# Side-chain substitutions in a minibinder against a DUF86 domain-containing protein

The target was a DUF86 domain-containing protein, modelled with this sequence: MPISQKLIFRKINFILRDMQRLKPISLLSYNDYRKNYDNEVLSERYLERILMRVIDINYHLLIESNYASPKDYFESFTRLSSDLRIFSYDFGRRIARFSGLRNRLAHEYDEIDENKICKEVKNIFKELPQYLRAVEKFINKSQKQKKLIQ

The starting design was a minibinder of 89 residues: NLSKKEEKEMFYSFEFLVFFHNLRKLLAEGGSAEEYEKLVKETAEKLDAEDLEELIKIVNEFIKENPEYKEELEFVKKLLEEAKKEKKQ

A model of the two together, with the target as the first chain:
Amino acid sequence: MPISQKLIFRKINFILRDMQRLKPISLLSYNDYRKNYDNEVLSERYLERILMRVIDINYHLLIESNYASPKDYFESFTRLSSDLRIFSYDFGRRIARFSGLRNRLAHEYDEIDENKICKEVKNIFKELPQYLRAVEKFINKSQKQKKLIQ
Amino acid sequence: NLSKKEEKEMFYSFEFLVFFHNLRKLLAEGGSAEEYEKLVKETAEKLDAEDLEELIKIVNEFIKENPEYKEELEFVKKLLEEAKKEKKQ
């Protein structure tokens, strides 16, 4: 079954738009971050939206490539490495830790430390561009192979 | 041990990713000269000359990978080089 390149590319576009809105907050020191209560609220909201779309991409890539649905969000990341070879195993395990953040944002709002959210915003800009680049390369290679056959 | 190509790809910043994502969109849709100029201008506003030099090196590799868009990409490269020149003055 062919992967829907346009669907995945559109999801990446939405992730990048949310990251662009999050970028000014990512540049703040923790001291400046905590001076405005809106920074934490917006950070939590943008992080949650970004991570759900990332996980949605993981599920689409696996299912459209004829693999079984992942058992949980953590596996959805690691199977991009093991089943699809989109990136190295070590990177796959590192990026899979965002599944824990997503779960905490969805279910444990009152337990999330403000300092930790500030750090996770910075981590998104450190790690997620590498994930997104790898996904784009993967779907582009699939398109070129399909084009040669057609 | 990562290859030299893989090591370079691991240094993508957010600004480079946004640039290439939007560049791929314009190439696929058949972007106008004005749209390429806008993309380069917006990108260059966020980068210093050293970053622009690195981006141009990556664009050169992108041209090799996408020969069907050589004319568009050479135009984009020219615009990036002009923007880098302006930063050094």

The site lay on the target's helices, where nonpolar residues such as F9, L16, M19, F125 and P129 were accompanied by the charged K23, R133 and E136. The starting binder met this surface mainly through helix 1, using F14, E15, L17, H21, R24 and K25, while E65 in helix 3 made a backbone hydrogen bond to target K144. All structures and binding effects described here were computed, not measured.

## Step 1. Positions 14 and 17

In helix 1, F to L at position 14 and L to D at position 17 were together predicted to impair binding. Binder F14 had rested against target L16, M19, Q20 and F125, and L17 against target L16, P129, L132 and R133. The variant could not be placed reliably, and neither substitution could be blamed alone. The starting design was retained.

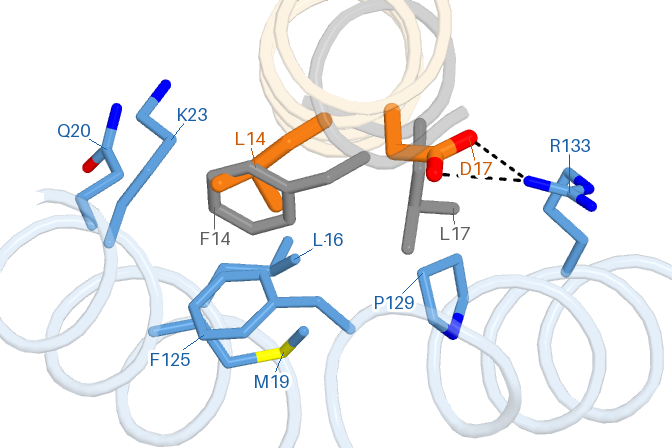
F to L at position 14 and L to D at position 17, with old side chains in gray, new ones in orange, and target residues including L16, F125 and P129 in blue. Here and below, any dashes link polar atoms that lie close in one sampled model; the text goes by what most predictions agree on, which may be fewer bonds.

## Step 2. Position 14

F to E at position 14 was computed to be unfavorable and was dropped. No dependable binding geometry emerged, plausibly because a carboxylate is poorly suited to the nonpolar patch around target L16, M19 and F125.

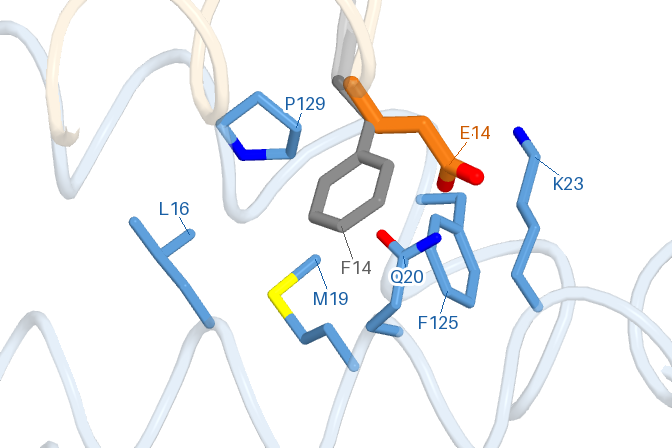
F to E at position 14, overlaid on the earlier pose near target L16, M19 and F125.

## Step 3. Position 58

I to E at position 58, in helix 3, was expected to enhance affinity greatly. The isoleucine had made no lasting contact, whereas glutamate formed a salt bridge with target R133. Binder H21 also gained a hydrogen bond to target N13. Pairing opposite charges probably drove the gain, and E58 was carried forward.

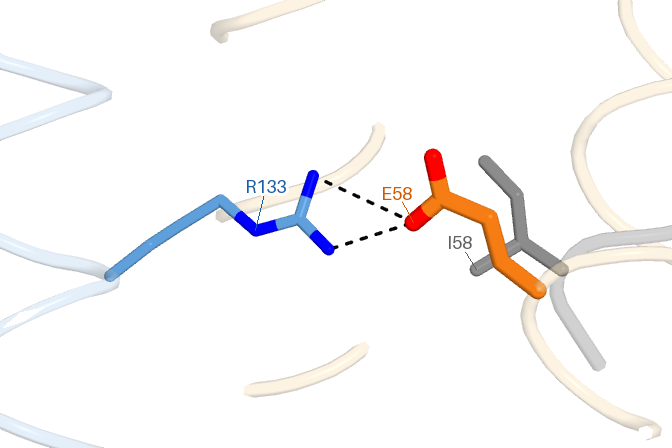
I to E at position 58, with target R133.

## Step 4. Position 11

F to N at position 11, in helix 1, was predicted to improve binding. The ring had found no consistent partner, but asparagine hydrogen-bonded to target K23, suggesting that a polar group better suited the lysine's surroundings. Binder L2 and S13 also came against target K122 and P129, respectively. N11 was kept.

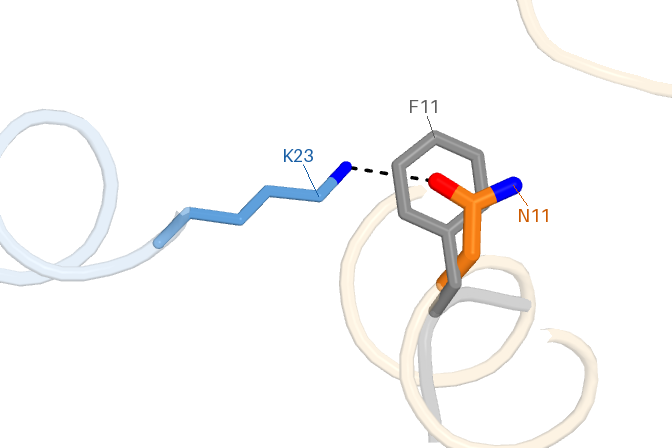
F to N at position 11, with target K23.

## Step 5. Position 14

On its own, F to L at position 14 was computed to be strongly unfavorable. Leucine still touched target M19, Q20 and K23 but lost F125. Binder M10 also parted from target K126, and binder F20 from target R133. Hydrophobicity alone apparently could not replace the broad ring, so F14 stayed.

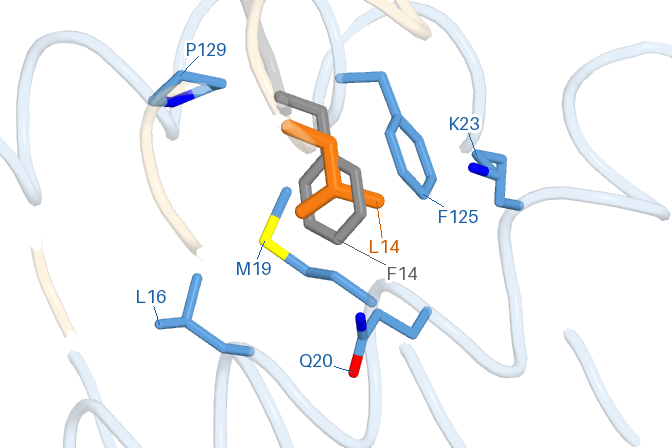
F to L at position 14, with target M19, Q20, K23 and F125.

## Step 6. Position 17

L to A at position 17 was expected to enhance affinity, and it joined the best design so far. Alanine kept target P129 and R133 while giving up L16 and L132, and binder F14 regained contact with target L16. A smaller side chain may have let the helix settle more comfortably, even though that residue itself touched less.

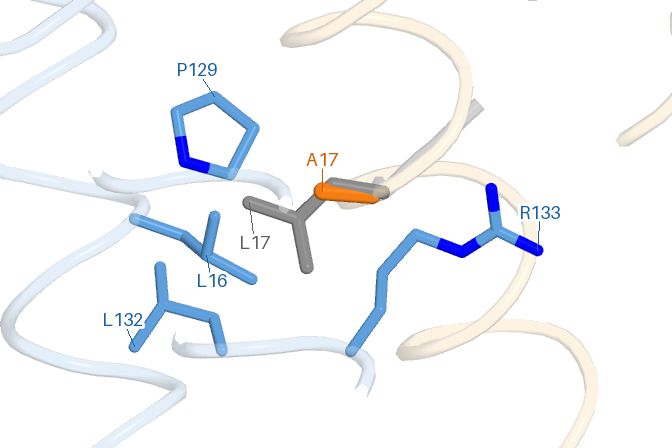
L to A at position 17, with target L16, P129, L132 and R133.

## Step 7. Positions 10 and 14

M to E at position 10 and F to Q at position 14, both in helix 1, were predicted to impair binding severely. Binder M10 had lain against target K122, F125 and K126, sharing F125 with binder F14. The variant had no reliable pose and was discarded. Making both nonpolar side chains polar probably undermined that packing, though their separate effects were unresolved.

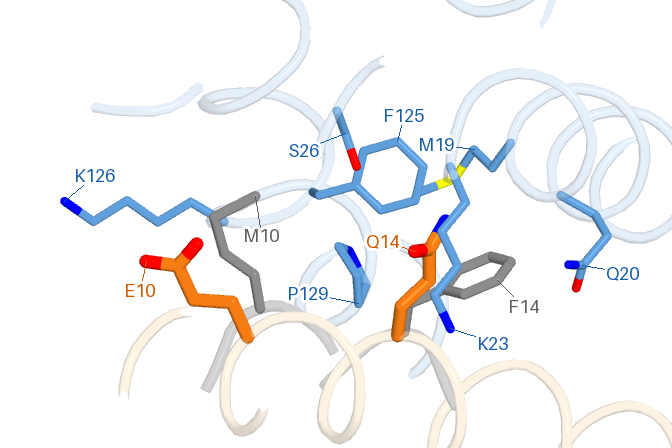
M to E at position 10 and F to Q at position 14, overlaid on the earlier pose near target M19, F125 and K126.

## Step 8. Position 46

K to I at position 46, in helix 2, was computed to be neutral and was not adopted. Lysine had only grazed target Q20, and isoleucine made no persistent contact, so there seemed to be little to gain or lose.

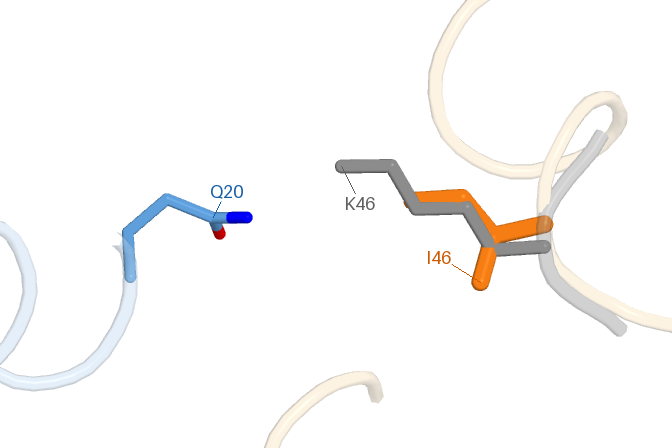
K to I at position 46, with target Q20.

## Step 9. Positions 17 and 25

Combining A to F at position 17 with K to I at position 25 was expected to reduce affinity sharply. The new ring reached target I12, L16, L132 and E136, keeping R133 but leaving P129. Meanwhile, binder F14, F20 and H21 lost their packing against target L16, R133 and N13, respectively. Position 25 touched target F9 either way. Crowding at position 17 was a plausible cause, although it was not tested alone. Neither substitution was kept.

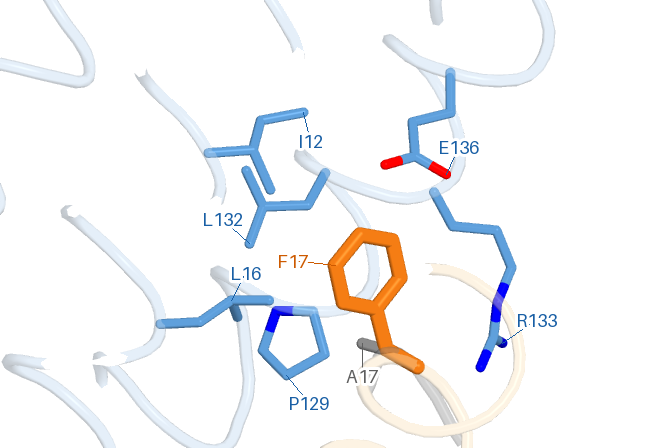
A to F at position 17, with target I12, L16, P129, L132, R133 and E136.

## Step 10. Positions 14 and 68

F to A at position 14, paired with E to W at loop position 68, was computed to be highly unfavorable. The pair removed both the ring that met target L16, M19 and F125 and the carboxylate that formed a salt bridge with target K144. Either loss could have mattered. The variant gave no trustworthy pose and was set aside.

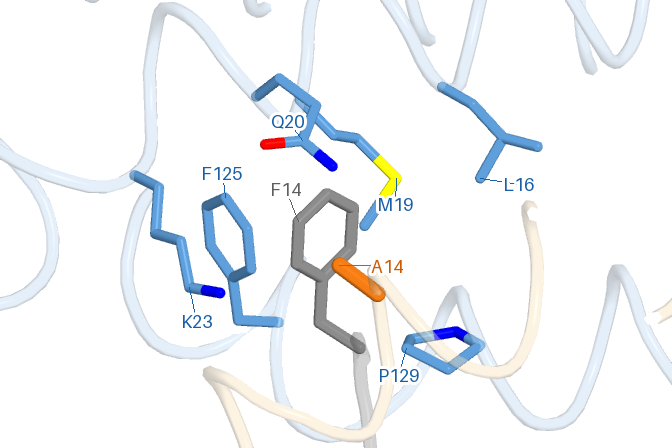
F to A at position 14, with target L16, M19 and F125.

## Step 11. Positions 2 and 16

L to Y at loop position 2 and F to A at position 16 in helix 1 were together predicted to improve binding. Tyrosine preserved the contact with target K122, added K126 and hydrogen-bonded to N123. Position 16 only brushed target R133 before and after. Tyrosine's ability to both pack and hydrogen-bond offered an explanation, but the credit could not be divided. Both substitutions were carried forward.

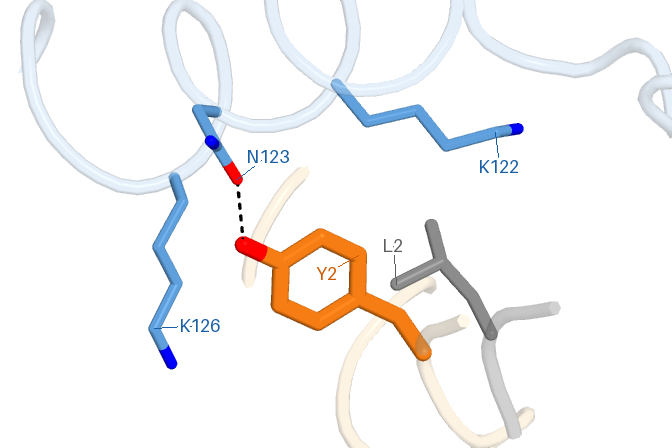
L to Y at position 2, with target K122, N123 and K126.

## Step 12. Position 10

M to Y at position 10 was expected to leave affinity about the same. Both side chains lay against target F125 and K126. Binder N1 gained contacts with target S29 and the Y30 backbone, while binder Y2 traded target N123 and K126 for L27. These shifts may have cancelled out, and M10 remained.

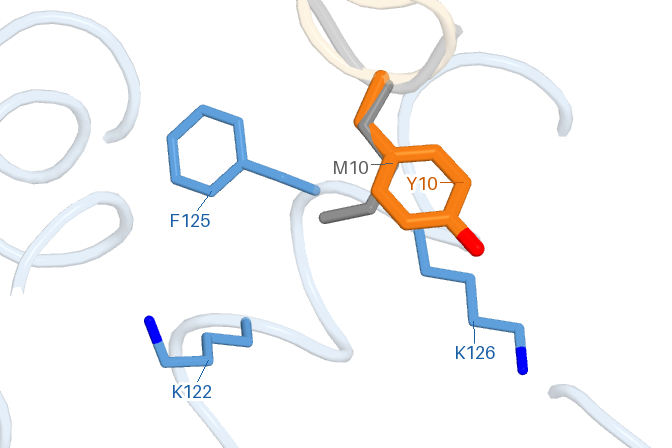
M to Y at position 10, with target K122, F125 and K126.

## Step 13. Position 24

R to Q at position 24, in helix 1, was computed to be neutral. Arginine had leaned on target F9, E136 and N140, whereas glutamine kept F9 and hydrogen-bonded to E136. A positive charge therefore seemed dispensable here, but R24 stayed.

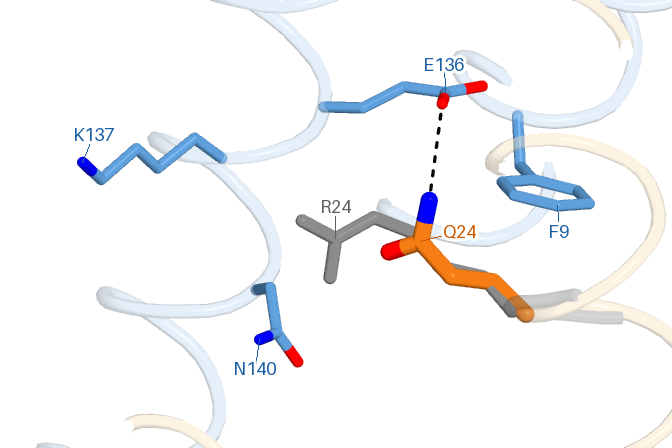
R to Q at position 24, with target F9, E136 and N140.

## Step 14. Positions 15 and 25

E to R at position 15 with K to L at position 25 was predicted to make little difference to binding. Position 15 exchanged a salt bridge with target K23 for a hydrogen bond to Q20, and binder N11 and F14 also lost touch with K23. Leucine, like lysine, met target F9. The contacts did not clearly explain why those losses were tolerated. Neither substitution was adopted.

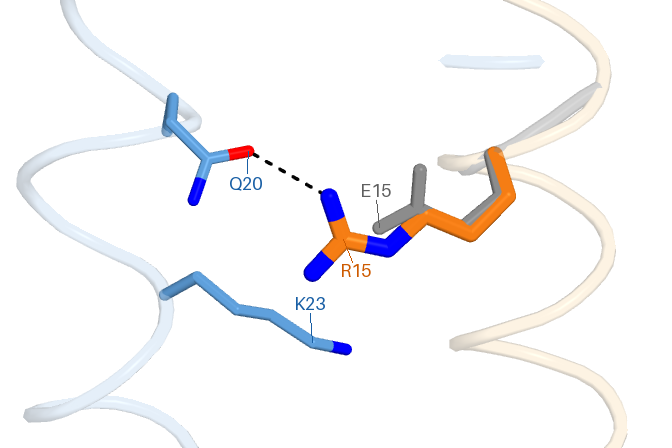
E to R at position 15, with target Q20 and K23.

## Step 15. Position 13

S to A at position 13, in helix 1, was computed to be neutral and was not kept. Alanine sat against target P129 as serine had, suggesting that the hydroxyl contributed little.

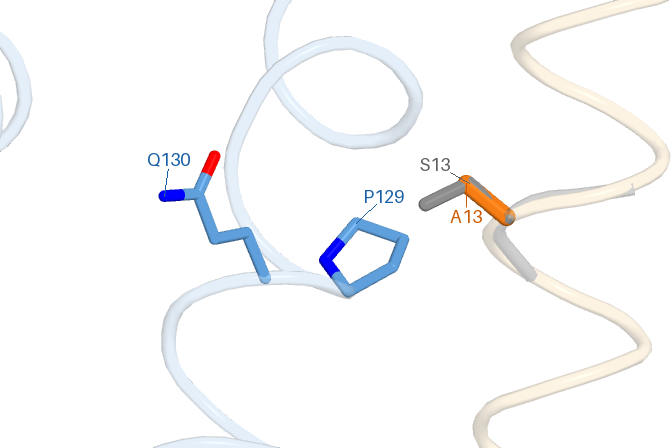
S to A at position 13, with target P129 and Q130.

## Step 16. Position 14

F to L at position 14, now in a binder carrying Y2, A16 and A17, was expected to reduce affinity. This time leucine held target M19, Q20, K23 and F125 but lost L16. New contacts from binder V18 to target L16 and Q20 apparently did not compensate. As in step 5, leucine seemed too small to span the patch, and F14 was retained.

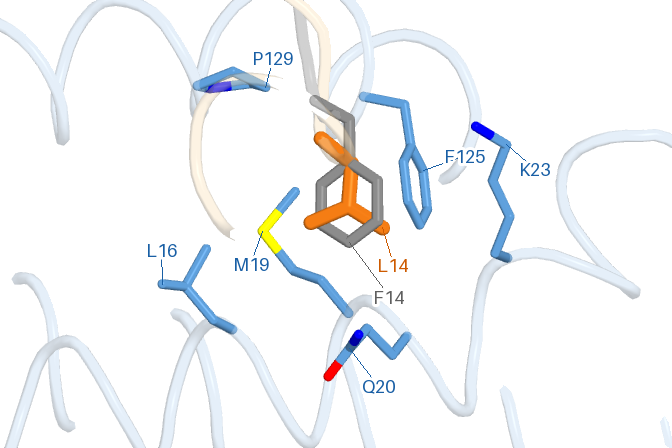
F to L at position 14, with target L16, M19, Q20, K23 and F125.

## Step 17. Positions 13 and 14

S to V at position 13 plus F to K at position 14 was predicted to impair binding greatly, and both were dropped. The complex could not be modelled with confidence. Lysine would have brought a charge to the nonpolar patch, close to the like-charged target K23, though valine's weak preference for helices may also have contributed.

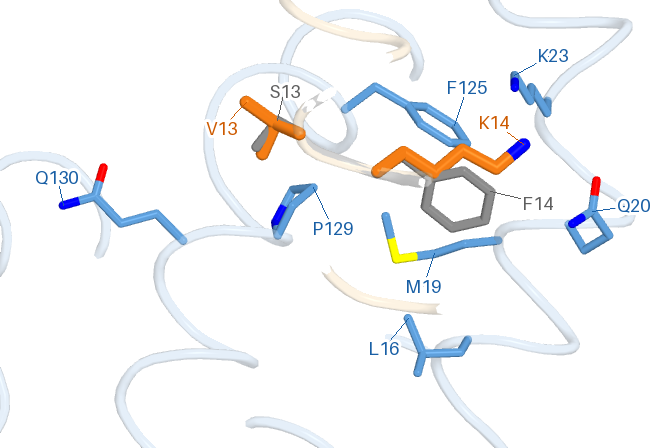
S to V at position 13 and F to K at position 14, overlaid on the earlier pose near target K23, F125 and P129.

## Step 18. Position 66

N to E at loop position 66 was expected to leave affinity essentially unchanged. Asparagine had hydrogen-bonded to target N140 and K144. Glutamate kept the first bond and turned the second into a salt bridge, perhaps gaining little because that lysine already had partners. N66 stayed.

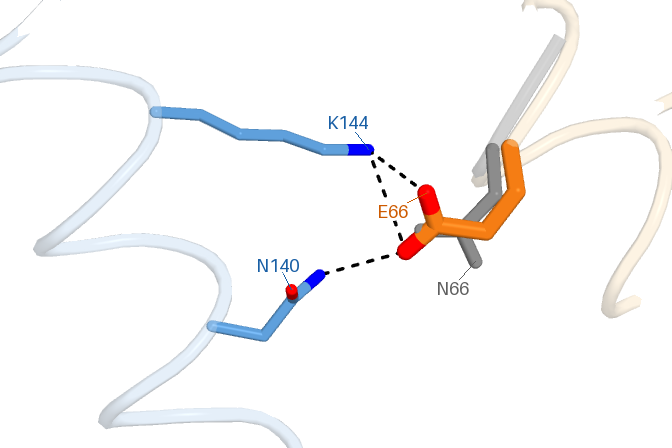
N to E at position 66, with target N140 and K144.

## Step 19. Position 13

S to D at position 13 was computed to be neutral. Aspartate maintained the contact with target P129 without picking up a charged partner, and the best design so far kept its serine.

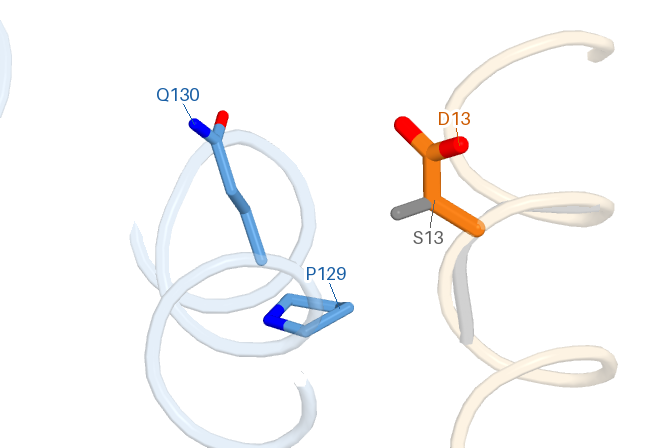
S to D at position 13, with target P129 and Q130.

## The resulting design

The best design overall came from step 11 and differed from the start by Y2, N11, A16, A17 and E58. It was predicted to bind far better than the starting design, with a confidently modelled interface.

Its sequence was: NYSKKEEKEMNYSFEAAVFFHNLRKLLAEGGSAEEYEKLVKETAEKLDAEDLEELIKEVNEFIKENPEYKEELEFVKKLLEEAKKEKKQ

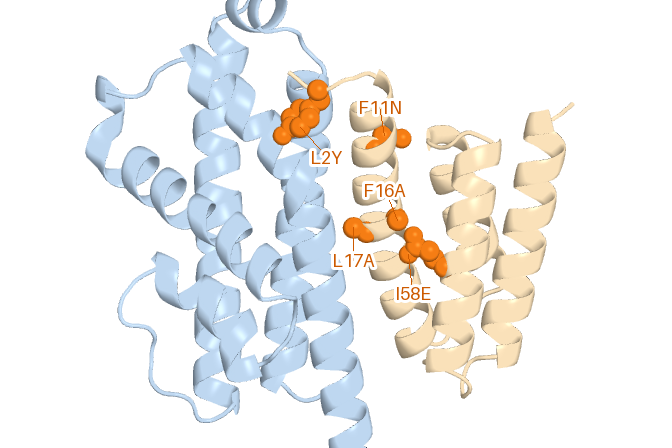
The final complex, with the target in pale blue, the binder in pale orange and side chains that differ from the start as orange spheres.

## What this target wanted from a binder

The predictions favored an interface built on helix 1, with phenylalanine at position 14 spanning target L16, M19, Q20, K23 and F125, and a small alanine at position 17 against target P129 and R133. Binder H21, never varied, packed around target F9, I12 and L16 and hydrogen-bonded to N13 and E136. Methionine or tyrosine at position 10 covered target F125 and K126.

Around this core, the predictions favored giving unengaged positions a polar partner: glutamate at 58 for target R133, and asparagine at 11 for target K23. Tyrosine at 2 was favored in combination with alanine at 16. The substitutions at 24, 46 and 66, alanine or aspartate at 13, and R15 paired with L25 made little computed difference.

The clearest thing to avoid was replacing binder F14, since every variant with a smaller, polar or charged residue there was predicted to bind worse. Bulk at position 17 also appeared unfavorable, probably because it kept neighboring side chains from reaching the target.